Mutations in an Antibody Fv against an Antibiotic Biosynthesis Monooxygenase

The target is an antibiotic biosynthesis monooxygenase from Deltaproteobacteria bacterium.

Target sequence: MALTKIIIERKIKPGMENEFKRLMQEVLSRAVHSDGFISGETLQSVDDPTLYVTISQWKDISFWNDWVNSTERKKRQEEYERILSEPTRILALRYE

Starting antibody, heavy and light variable domains: VH: EVQLQESGPSLVKPSQTLSLTCSVTGVSVGHYLRNWIRKFPGNKFEYMGYIYNEELIDYNPSLKSRISFTRDTSKNQFYLKLNSVTTEDTATYYCAIVRLDIWGAGTTVTVSS VL: DVVMTQSPVSLPVSLGDQASISCRSSQSLLDDDGNAYVHWFLQKPGQSPKLLIYKASKRQSGVPDRFSGSGSGTDFTFKISRVEAEDLGVYFCFQKSHEPPTFGGGTKLEIK

Structure prediction before any mutation:
């Protein structure tokens, strides 16, 4: 079992910042209760204020897969899709 | 390795405020879910709540009017304050992270005149 | 609050016996995906609780396979296939399907 880091990149449509922050807080409040969740934070790009990056750490990839494929998380992803200018990009990484 | 240690008074008088510290080593707790749990005499546990950051804090409704959580990331610590204690608050208090995977050793607090 | 009713309160065994502990919730713990967020902890004397089983049936990393959990909805069971001396202590069920999370009253596993 290897610690897993997840990097999620989202570009939001201009003017959707408040909706994104609301949705992000709702998703975070659910994710912190997930089995295997260790930590997470969301940061905004200094060069592109519409670009947000979420960095999270999980006990292993199976816990991330359980969360990302959960009914609750899929519903939230559909809400994200409505306010994004590009598809969500996700990188699942392990320590070498 | 990650370790948690609770500290604070072992005896508190009724009506006073109980203040406890959880000190963490082996990881920076800045973005971790930090929990407080207590165990009453008779093996009865109560989940007290958590602090993730200043915008995401949750308290057990039974304690909501009396309890607060804070943190100090520069000291790698987080804190519990419980106001207006009674003898019914006598318990062993635990801190925990990683969704109750990693617990401190516990500290016993007696509320007595 | 969800009440977790755990039985028996005390479970005397001989080493090598199978042990079985029951936990019943006052309401269904299933989510939309069919998961029940029931955990089982062991607290040995003088130690803090240790997570053994999560999500009703999944073993935490490093937990021997003689420990198992099962159940769905409102009825949950924890089993030890062959009790060893290191298994003695108090077992607690715990639910986090509903807020606030709640614990069962404990089952003391002890030698006959």
């Amino acid at each position: 079992m290897a610690l897993t880091k997840i990097i999620i990149e989202r570009k939001i449509k201009p003017g959707m910042e408040n909706e994104f922050k609301r949705l992000m807080q709702e998703v975070l409040s659910r994710a912190v209760h997930s089995d295997g969740f260790i930590s997470g934070e969301t940061l905004q790009s200094v060069d592109d204020p519409t670009l947000y990056v979420t960095i999270s750490q999980w006990k292993d990839i199976s816990f991330w897969n359980d969360w990302v494929n959960s009914t609750e998380r899929k519903k939230r992803q559909e809400e994200y899709e409505r306010i994004l200018s590009e598809p969500t990009r996700i990188l699942a990484l392990r320590y070498e | 390795e990650v370790q948690l240690q609770e500290s604070g008074p072992s005896l508190v008088k009724p009506s006073q405020t109980l203040s406890l510290t959880c000190s963490v080593t082996g990881v920076s707790v800045g973005h971790y879910l930090r929990n407080w749990i207590r165990k009453f005499p008779g093996n009865k546990f109560e989940y007290m709540g958590y602090i993730y950051n200043e915008e995401l804090i949750d308290y057990n409704p039974s304690l909501k009017s009396r309890i607060s959580f804070t943190r100090d990331t520069s000291k790698n610590q987080f804190y519990l304050k419980l106001n207006s204690v009674t003898t019914e608050d006598t318990a062993t208090y635990y801190c925990a992270i990683v969704r109750l995977d990693i617990w401190g050793a516990g500290t016993t607090v007696t509320v007595s005149s | 609050d969800v009440v977790m009713t755990q039985s028996p309160v005390s479970l005397p065994v001989s080493l090598g016996d199978q042990a079985s502990i029951s936990c019943r919730s006052s309401q269904s713990l299933l989510d939309d995906d069919g998961n029940a967020y029931v955990h089982w902890f062991l607290q040995k004397p003088g130690q803090s609780p240790k997570l053994l089983i999560y999500k009703a049936s999944k073993r935490q990393s490093g937990v021997p396979d003689r420990f198992s959990g099962s159940g769905s909805g409102t009825d949950f069971t924890f089993k030890i296939s062959r009790v060893e001396a290191e298994d003695l202590g108090v077992y607690f069920c715990f639910q986090k399907s509903h807020e606030p999370p709640t614990f069962g009253g404990g089952t003391k596993l002890e030698i006959k």

Every structure described here, and every gain, loss or absence of change in binding, is a computational estimate; nothing was measured. Residues are numbered sequentially along each chain.

1. The first design carried heavy Leu33Asp + Val98Ile. In the baseline, the starting antibody, Leu33 in CDR-H1 packed against the target's Val32, while Val98 in CDR-H3 only grazed Phe37, Ile38 and Lys59. Judged against the baseline, the pair was predicted to confer diminished binding, so the baseline stayed. Asp33 hydrogen-bonded to the target's His33, and Ile98 had no lasting contact. Salt bridges from heavy Asp101 to Lys59 and from light Lys96 to Asp35 disappeared, and light Lys55 switched from Asp66 to Asp35. An acidic group replacing a greasy one beside Val32 may have contributed, but the mutations were not separated.

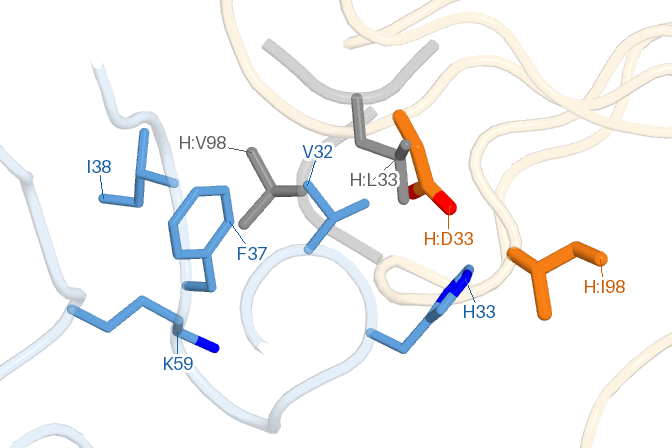
Heavy Leu33Asp + Val98Ile near target residues Val32, His33, Phe37, Ile38 and Lys59, with the old side chains in gray, the new ones in orange and the target in blue. Dashes in these pictures mark polar contacts in a single prediction; only those that persist from model to model count as bonds in the text.

2. Next came heavy Tyr32Lys + Leu33Trp, both in CDR-H1. Tyr32 had packed on the target's Ile38 and Ser39, and Leu33 on Val32. The prediction was that these mutations left a far weaker binder, and the baseline was kept. The complex could not be modelled reliably, so no new contacts can be read. One plausible factor is the loss of an aromatic ring beside Ile38 in favor of a charged chain, though the bulk of Trp33 could matter equally.

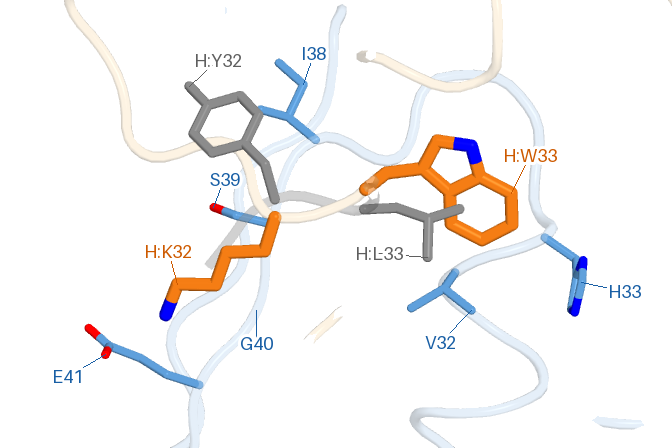
Heavy Tyr32Lys + Leu33Trp near target residues Val32, His33, Ile38, Ser39, Gly40 and Glu41.

3. This design combined heavy Tyr52Arg with light Asp33Pro. Heavy Tyr52, in CDR-H2, had packed on the target's Leu28, Val32 and Phe37, and its side chain had hydrogen-bonded to the backbone of Gly40. Light Asp33, in CDR-L1, had packed on Ser70 and Thr71 and hydrogen-bonded to Thr71. According to the prediction, the pair made the antibody much worse at holding the target, and the baseline stood. Again the model gave no dependable placement. Proline cannot replace the hydrogen bonds of an aspartate side chain, which may explain part of the loss.

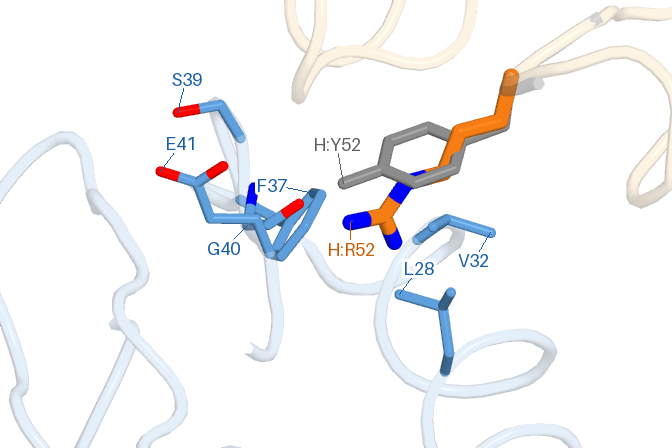
Heavy Tyr52Arg, laid onto the earlier design's pose, near target residues Leu28, Val32, Phe37, Ser39, Gly40 and Glu41.

4. Two changes were made to the light chain: Asp33Tyr + Lys55Arg. Asp33 had the contacts with Ser70 and Thr71 just described, and Lys55, in CDR-L2, formed a salt bridge with the target's Asp66. The predicted outcome for binding was a steep decline, and the baseline was retained. No trustworthy contacts were modelled. Because arginine keeps lysine's positive charge, the much larger, uncharged Tyr33 is the likelier source of trouble, but this design could not isolate it.

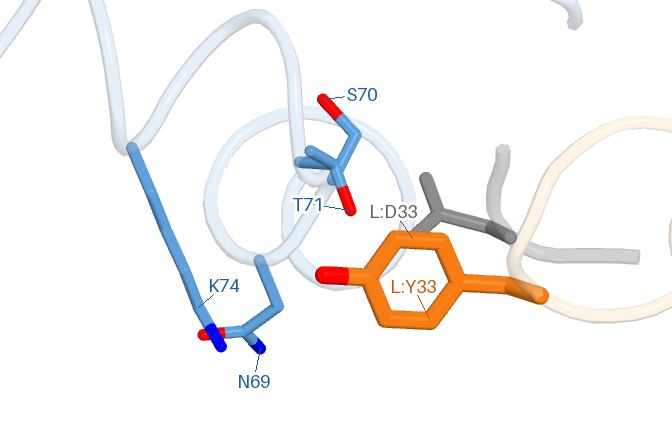
Light Asp33Tyr, laid onto the earlier design's pose, near target residues Asn69, Ser70, Thr71 and Lys74.

5. Heavy Tyr52Glu + Leu56Met altered two CDR-H2 residues. Tyr52 had the contacts given above, and Leu56 packed on the target's Leu28, Ser29 and Val32. Judged against the baseline, the pair was predicted to confer no real change in binding, and it was not carried forward. Glu52 made no stable contact, and Met56 packed only on Ser29. Heavy His31 lost Glu41 and light Tyr54 lost Asp35, while heavy Leu33 gained His33, heavy Val98 gained Gly36 and light Lys58 gained a salt bridge with Asp66. These gains may have offset the losses.

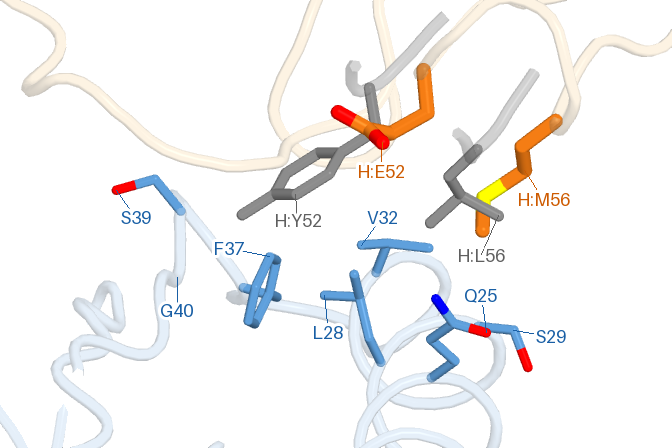
Heavy Tyr52Glu + Leu56Met near target residues Gln25, Leu28, Ser29, Val32, Phe37, Ser39 and Gly40.

6. Heavy Tyr32Phe was tested alone. Tyr32 packed on the target's Ile38 and Ser39. The mutation was predicted to leave an equally good binder, and the baseline did not change. Phe32 still packed on Ile38 but no longer on Ser39. The two side chains differ only by a hydroxyl, so the shared aromatic ring probably supplies most of what this position offers.

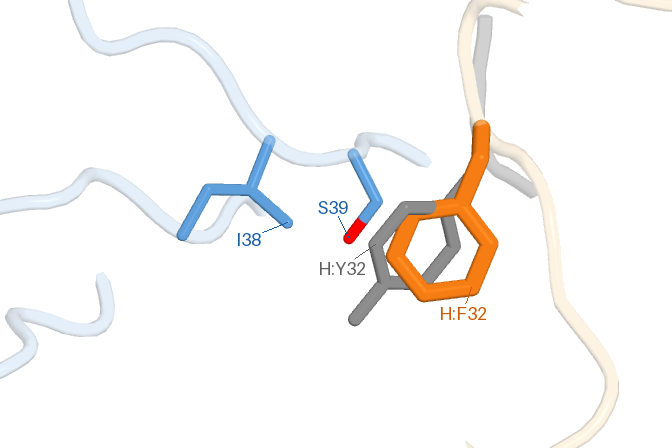
Heavy Tyr32Phe near target residues Ile38 and Ser39.

7. Heavy His31Asn was joined with light Gln60Glu. His31, in CDR-H1, hydrogen-bonded to and packed on the target's Glu41; Gln60, in CDR-L2, hydrogen-bonded to Lys59. According to the prediction, the pair made the antibody better at holding the target, and this design became the new baseline. Asn31 kept the hydrogen bond to Glu41, while Glu60 formed a salt bridge with Lys59. Opposite charges at that second site offer a likely reason, though the two mutations were never tested apart.

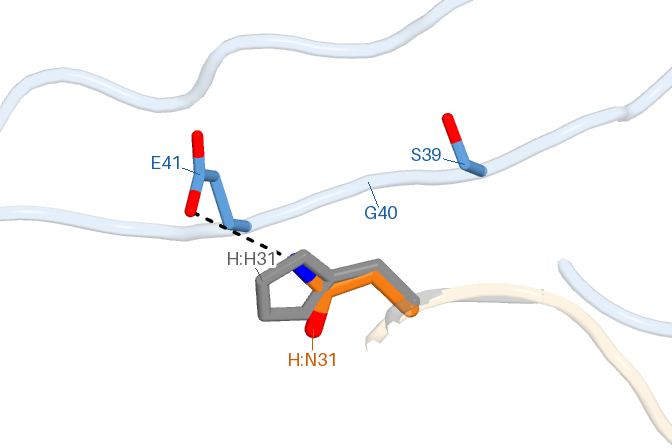
Heavy His31Asn near target residues Ser39, Gly40 and Glu41.

8. A single change was made in CDR-L1: light Asp33Thr. Asp33 packed on the target's Thr71 and hydrogen-bonded to both its side chain and its backbone. The predicted outcome for binding was a decline, leaving the baseline in place. Thr33 made no stable contact. New hydrogen bonds appeared elsewhere, from heavy Asn31 to Gly40 and from heavy Tyr50 and light Glu99 to His33, but evidently did not compensate. The lost Asp33 contacts are the likely cause.

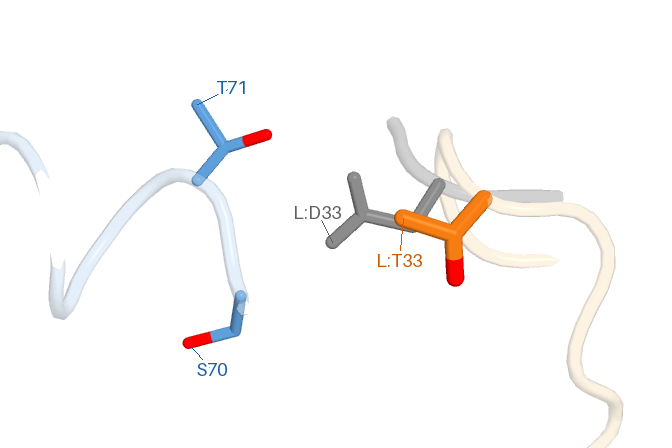
Light Asp33Thr near target residues Ser70 and Thr71.

9. Heavy Leu56Thr was paired with light Ser61Gly. Leu56 packed on the target's Leu28, Ser29 and Val32, whereas Ser61 only brushed Met1. Judged against the baseline, the pair was predicted to confer diminished binding, and the baseline held. Thr56 exchanged the packing for a hydrogen bond to Gln25, and Gly61 still brushed Met1. The smaller, more polar threonine probably fills the space beside Leu28 and Val32 less well, although Ser61Gly cannot be ruled out as a contributor.

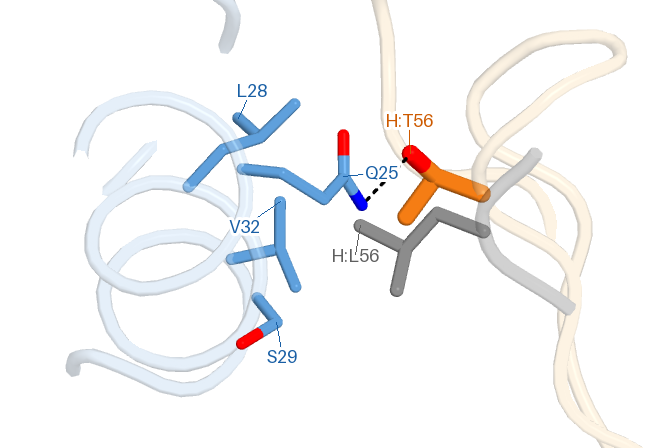
Heavy Leu56Thr near target residues Gln25, Leu28, Ser29 and Val32.

10. Heavy Asn53Tyr + Arg99His came next. Asn53, in CDR-H2, had no stable contact; Arg99, in CDR-H3, hydrogen-bonded to the target's His33. The prediction was an equally good binder, so the baseline remained. Tyr53 gained a hydrogen bond to Gln25, and His99 kept the bond to His33 while also packing on it. Heavy Tyr32, however, lost its packing on Ile38, which may have balanced the gains.

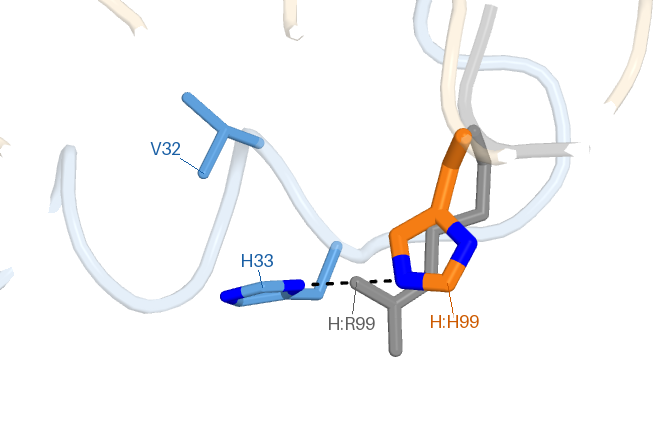
Heavy Arg99His near target residues Val32 and His33.

11. Light Tyr54Ile + Lys55Tyr replaced two neighbors. Tyr54 packed on the target's Asp35 and Phe63, and Lys55 formed a salt bridge with Asp66. According to the prediction, the pair made the antibody worse at holding the target, and the baseline stayed. Ile54 kept only Phe63, and Tyr55 packed on Asp35. Heavy Tyr50 gained a hydrogen bond to His33, but heavy Val98 lost Ile38. Losing the positive charge opposite Asp66 is a plausible cause, not separable here from the change at 54.

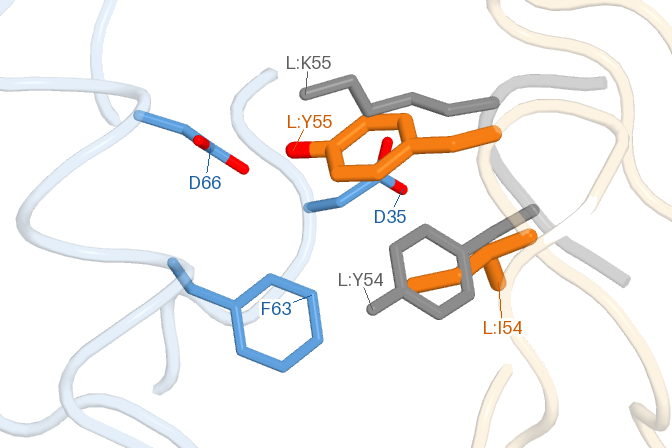
Light Tyr54Ile + Lys55Tyr near target residues Asp35, Phe63 and Asp66.

12. Heavy Tyr52Phe was combined with light Glu60Gln, which restored the starting residue at 60. Tyr52 packed on the target's Leu28 and Val32 and hydrogen-bonded to the backbone of Gly40; Glu60 held its salt bridge with Lys59. The predicted outcome for binding was no clear change, and the baseline was kept. Phe52 lost the hydrogen bond but packed on Phe37 as well as Leu28 and Val32, and Gln60 kept a hydrogen bond to Lys59. Retained aromatic packing may have cushioned the polar losses.

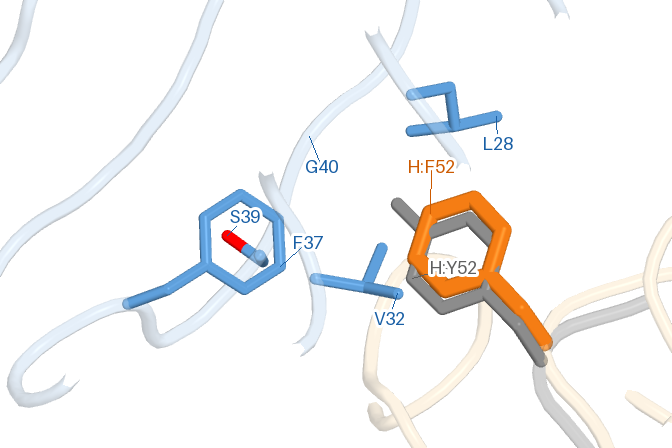
Heavy Tyr52Phe near target residues Leu28, Val32, Phe37, Ser39 and Gly40.

13. Light Lys96Ser changed CDR-L3. The side chain of Lys96 hydrogen-bonded to the backbone of the target's His33 and formed a salt bridge with Asp35. Judged against the baseline, the mutation was predicted to confer diminished binding, and it was dropped. Ser96 scarcely reached Asp35. Heavy Arg99 also lost its hydrogen bond to His33, while heavy Tyr50 gained one. Serine is short and uncharged, so it probably could not replace lysine's contacts.

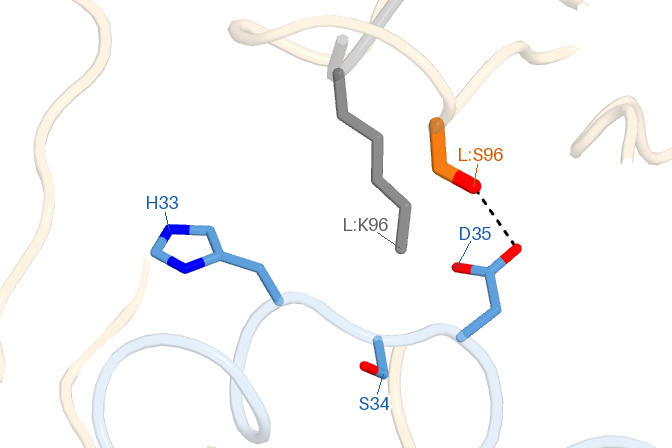
Light Lys96Ser near target residues His33, Ser34 and Asp35.

14. Light Ser97Thr altered the adjacent CDR-L3 residue, which had no stable contact with the target. The mutation was predicted to leave an equally good binder, and the baseline did not move. Thr97 made no stable contact either, although heavy Arg99 now packed on His33. A small change at a position away from the target would be expected to matter little.

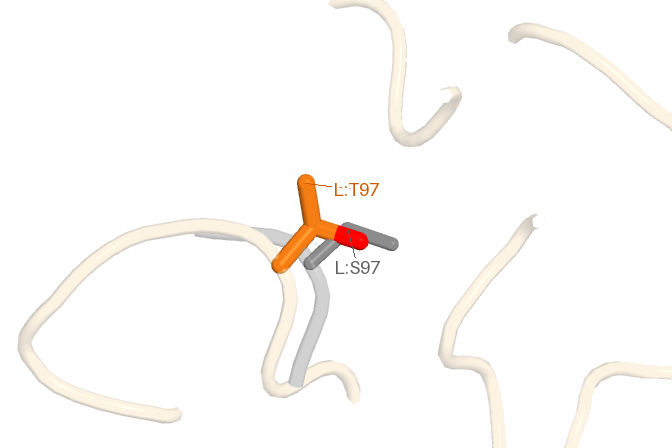
Light Ser97Thr, with no target residue close enough to be drawn.

15. Light Lys96Tyr returned to position 96, where lysine still bonded to the backbone of the target's His33 and to Asp35. According to the prediction, this mutation made the antibody better at holding the target, and it became the new baseline. Tyr96 both hydrogen-bonded to and packed on Asp35. Heavy Tyr50 and Arg99 gained contacts with His33, while heavy Tyr32 and Val98 lost theirs with Ile38. Tyrosine's large, polar aromatic side chain may have made up for the lost charge.

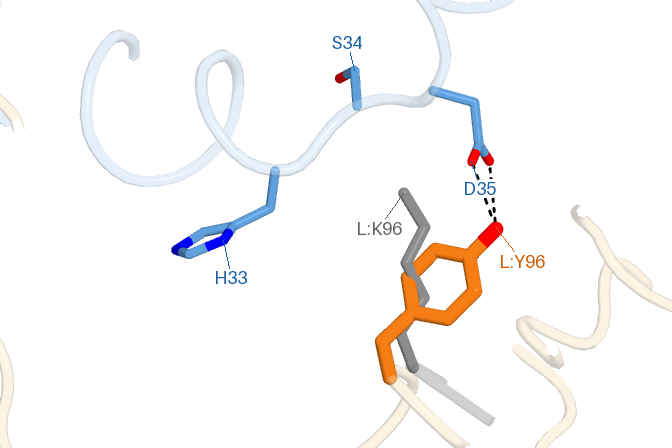
Light Lys96Tyr near target residues His33, Ser34 and Asp35.

16. Heavy Glu55Asp + Arg99Asn were introduced together. The backbone of Glu55 hydrogen-bonded to the target's Gln25, and Arg99 hydrogen-bonded to and packed on His33. The predicted outcome for binding was an improvement, and this design became the baseline. Asp55 kept its backbone bond, while Asn99 hydrogen-bonded to Asp35 instead of His33. Heavy Leu33 gained packing on His33, and heavy Tyr50 lost its hydrogen bond there. The new bond to Asp35 may have helped, but credit cannot be divided between the mutations.

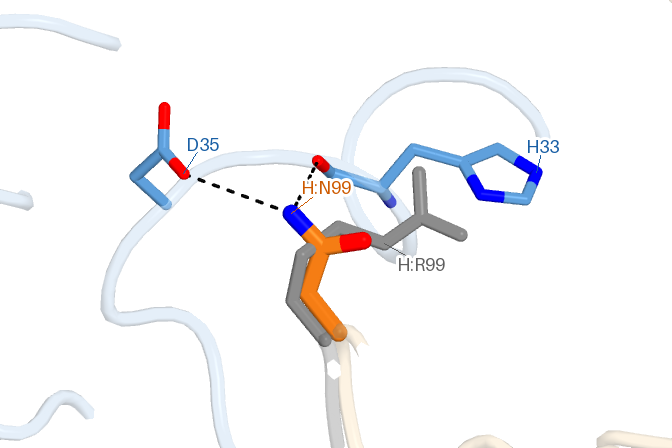
Heavy Arg99Asn near target residues His33 and Asp35.

17. Light Tyr37His changed a CDR-L1 residue that only skimmed the target's Asp35. Judged against the baseline, the mutation was predicted to confer diminished binding, and the baseline stood. His37 skimmed Asp35 just as before. Heavy Val29 and Asn31 lost contacts with Ser39, while heavy Tyr32 regained Ser39 and heavy Val98 regained Ile38. These mixed shifts do not explain the decline.

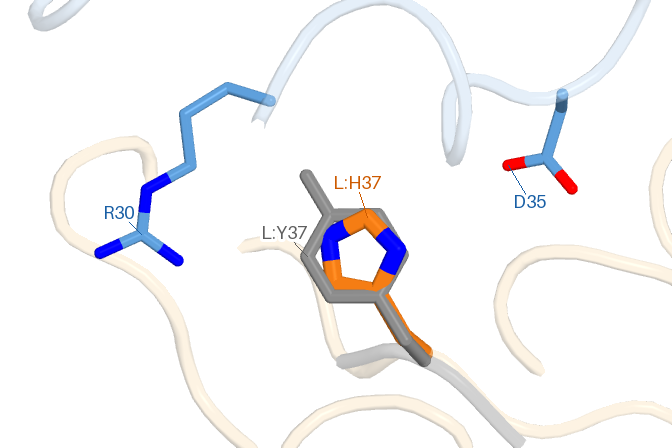
Light Tyr37His near target residues Arg30 and Asp35.

18. Heavy Leu56Ser was tested alone. Leu56 packed on the target's Leu28, Ser29 and Val32. The mutation was predicted to leave a weaker binder, and the baseline was unchanged. Ser56 made no stable contact, and heavy Tyr52 lost its packing on Phe37. Small, polar serine probably cannot replace leucine's hydrophobic packing.

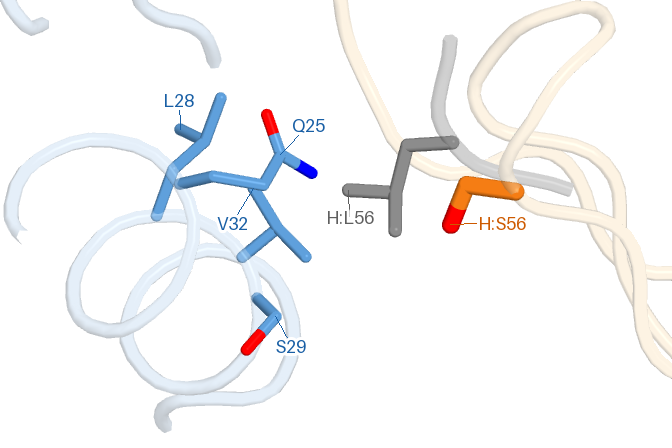
Heavy Leu56Ser near target residues Gln25, Leu28, Ser29 and Val32.

The best design was therefore the one from paragraph 16. It carried heavy His31Asn + Glu55Asp + Arg99Asn and light Gln60Glu + Lys96Tyr, and was predicted to bind far better than the starting antibody.

Final antibody, heavy and light variable domains: VH: EVQLQESGPSLVKPSQTLSLTCSVTGVSVGNYLRNWIRKFPGNKFEYMGYIYNEDLIDYNPSLKSRISFTRDTSKNQFYLKLNSVTTEDTATYYCAIVNLDIWGAGTTVTVSS VL: DVVMTQSPVSLPVSLGDQASISCRSSQSLLDDDGNAYVHWFLQKPGQSPKLLIYKASKRESGVPDRFSGSGSGTDFTFKISRVEAEDLGVYFCFQYSHEPPTFGGGTKLEIK

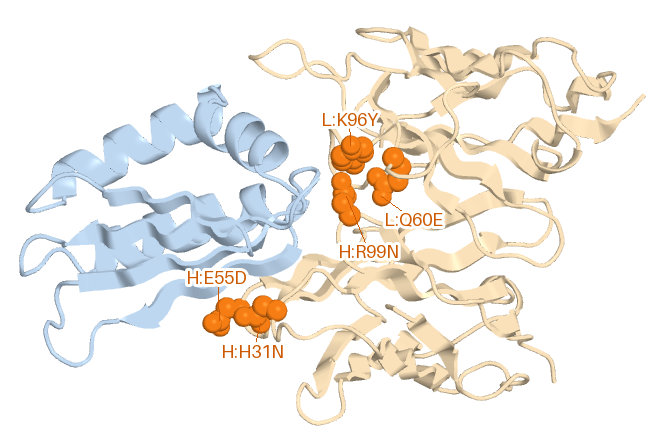
The whole final complex, with the target in pale blue, the antibody in pale orange and the side chains that differ from the start as orange spheres.

What this target wants from a binder, as far as the predictions go, is a greasy heavy-chain contact flanked by well-placed polar and charged ones. Heavy 56 faces Leu28, Ser29 and Val32, and the predictions favor leucine there: serine alone was worse, and threonine was worse alongside another mutation. Heavy 33 also appears to suit leucine, though its replacements were never tested singly. Heavy 32 tolerates either tyrosine or phenylalanine. Heavy 52 packs well as an aromatic, yet its tyrosine does not look essential, since paired designs with phenylalanine or glutamate came out level.

On the light chain, the predictions favor aspartate at 33, beside Ser70 and Thr71; threonine alone was worse, and the designs with proline or tyrosine fared far worse in combination. A positive charge at 55 suits Asp66, although the evidence comes from paired mutations. At 96, beside Asp35, tyrosine was preferred to lysine, and lysine to serine, so a side chain with reach seems to be needed. Glutamate at 60 complements Lys59, but its separate value is unsettled.

Asparagine at heavy 31 and 99 and aspartate at heavy 55 belong to favored combinations, not proven individual gains. The predictions advise against trimming leucine 56 or replacing light Asp33, and urge caution with light Tyr37, whose change to histidine was unfavorable for reasons the contacts do not show.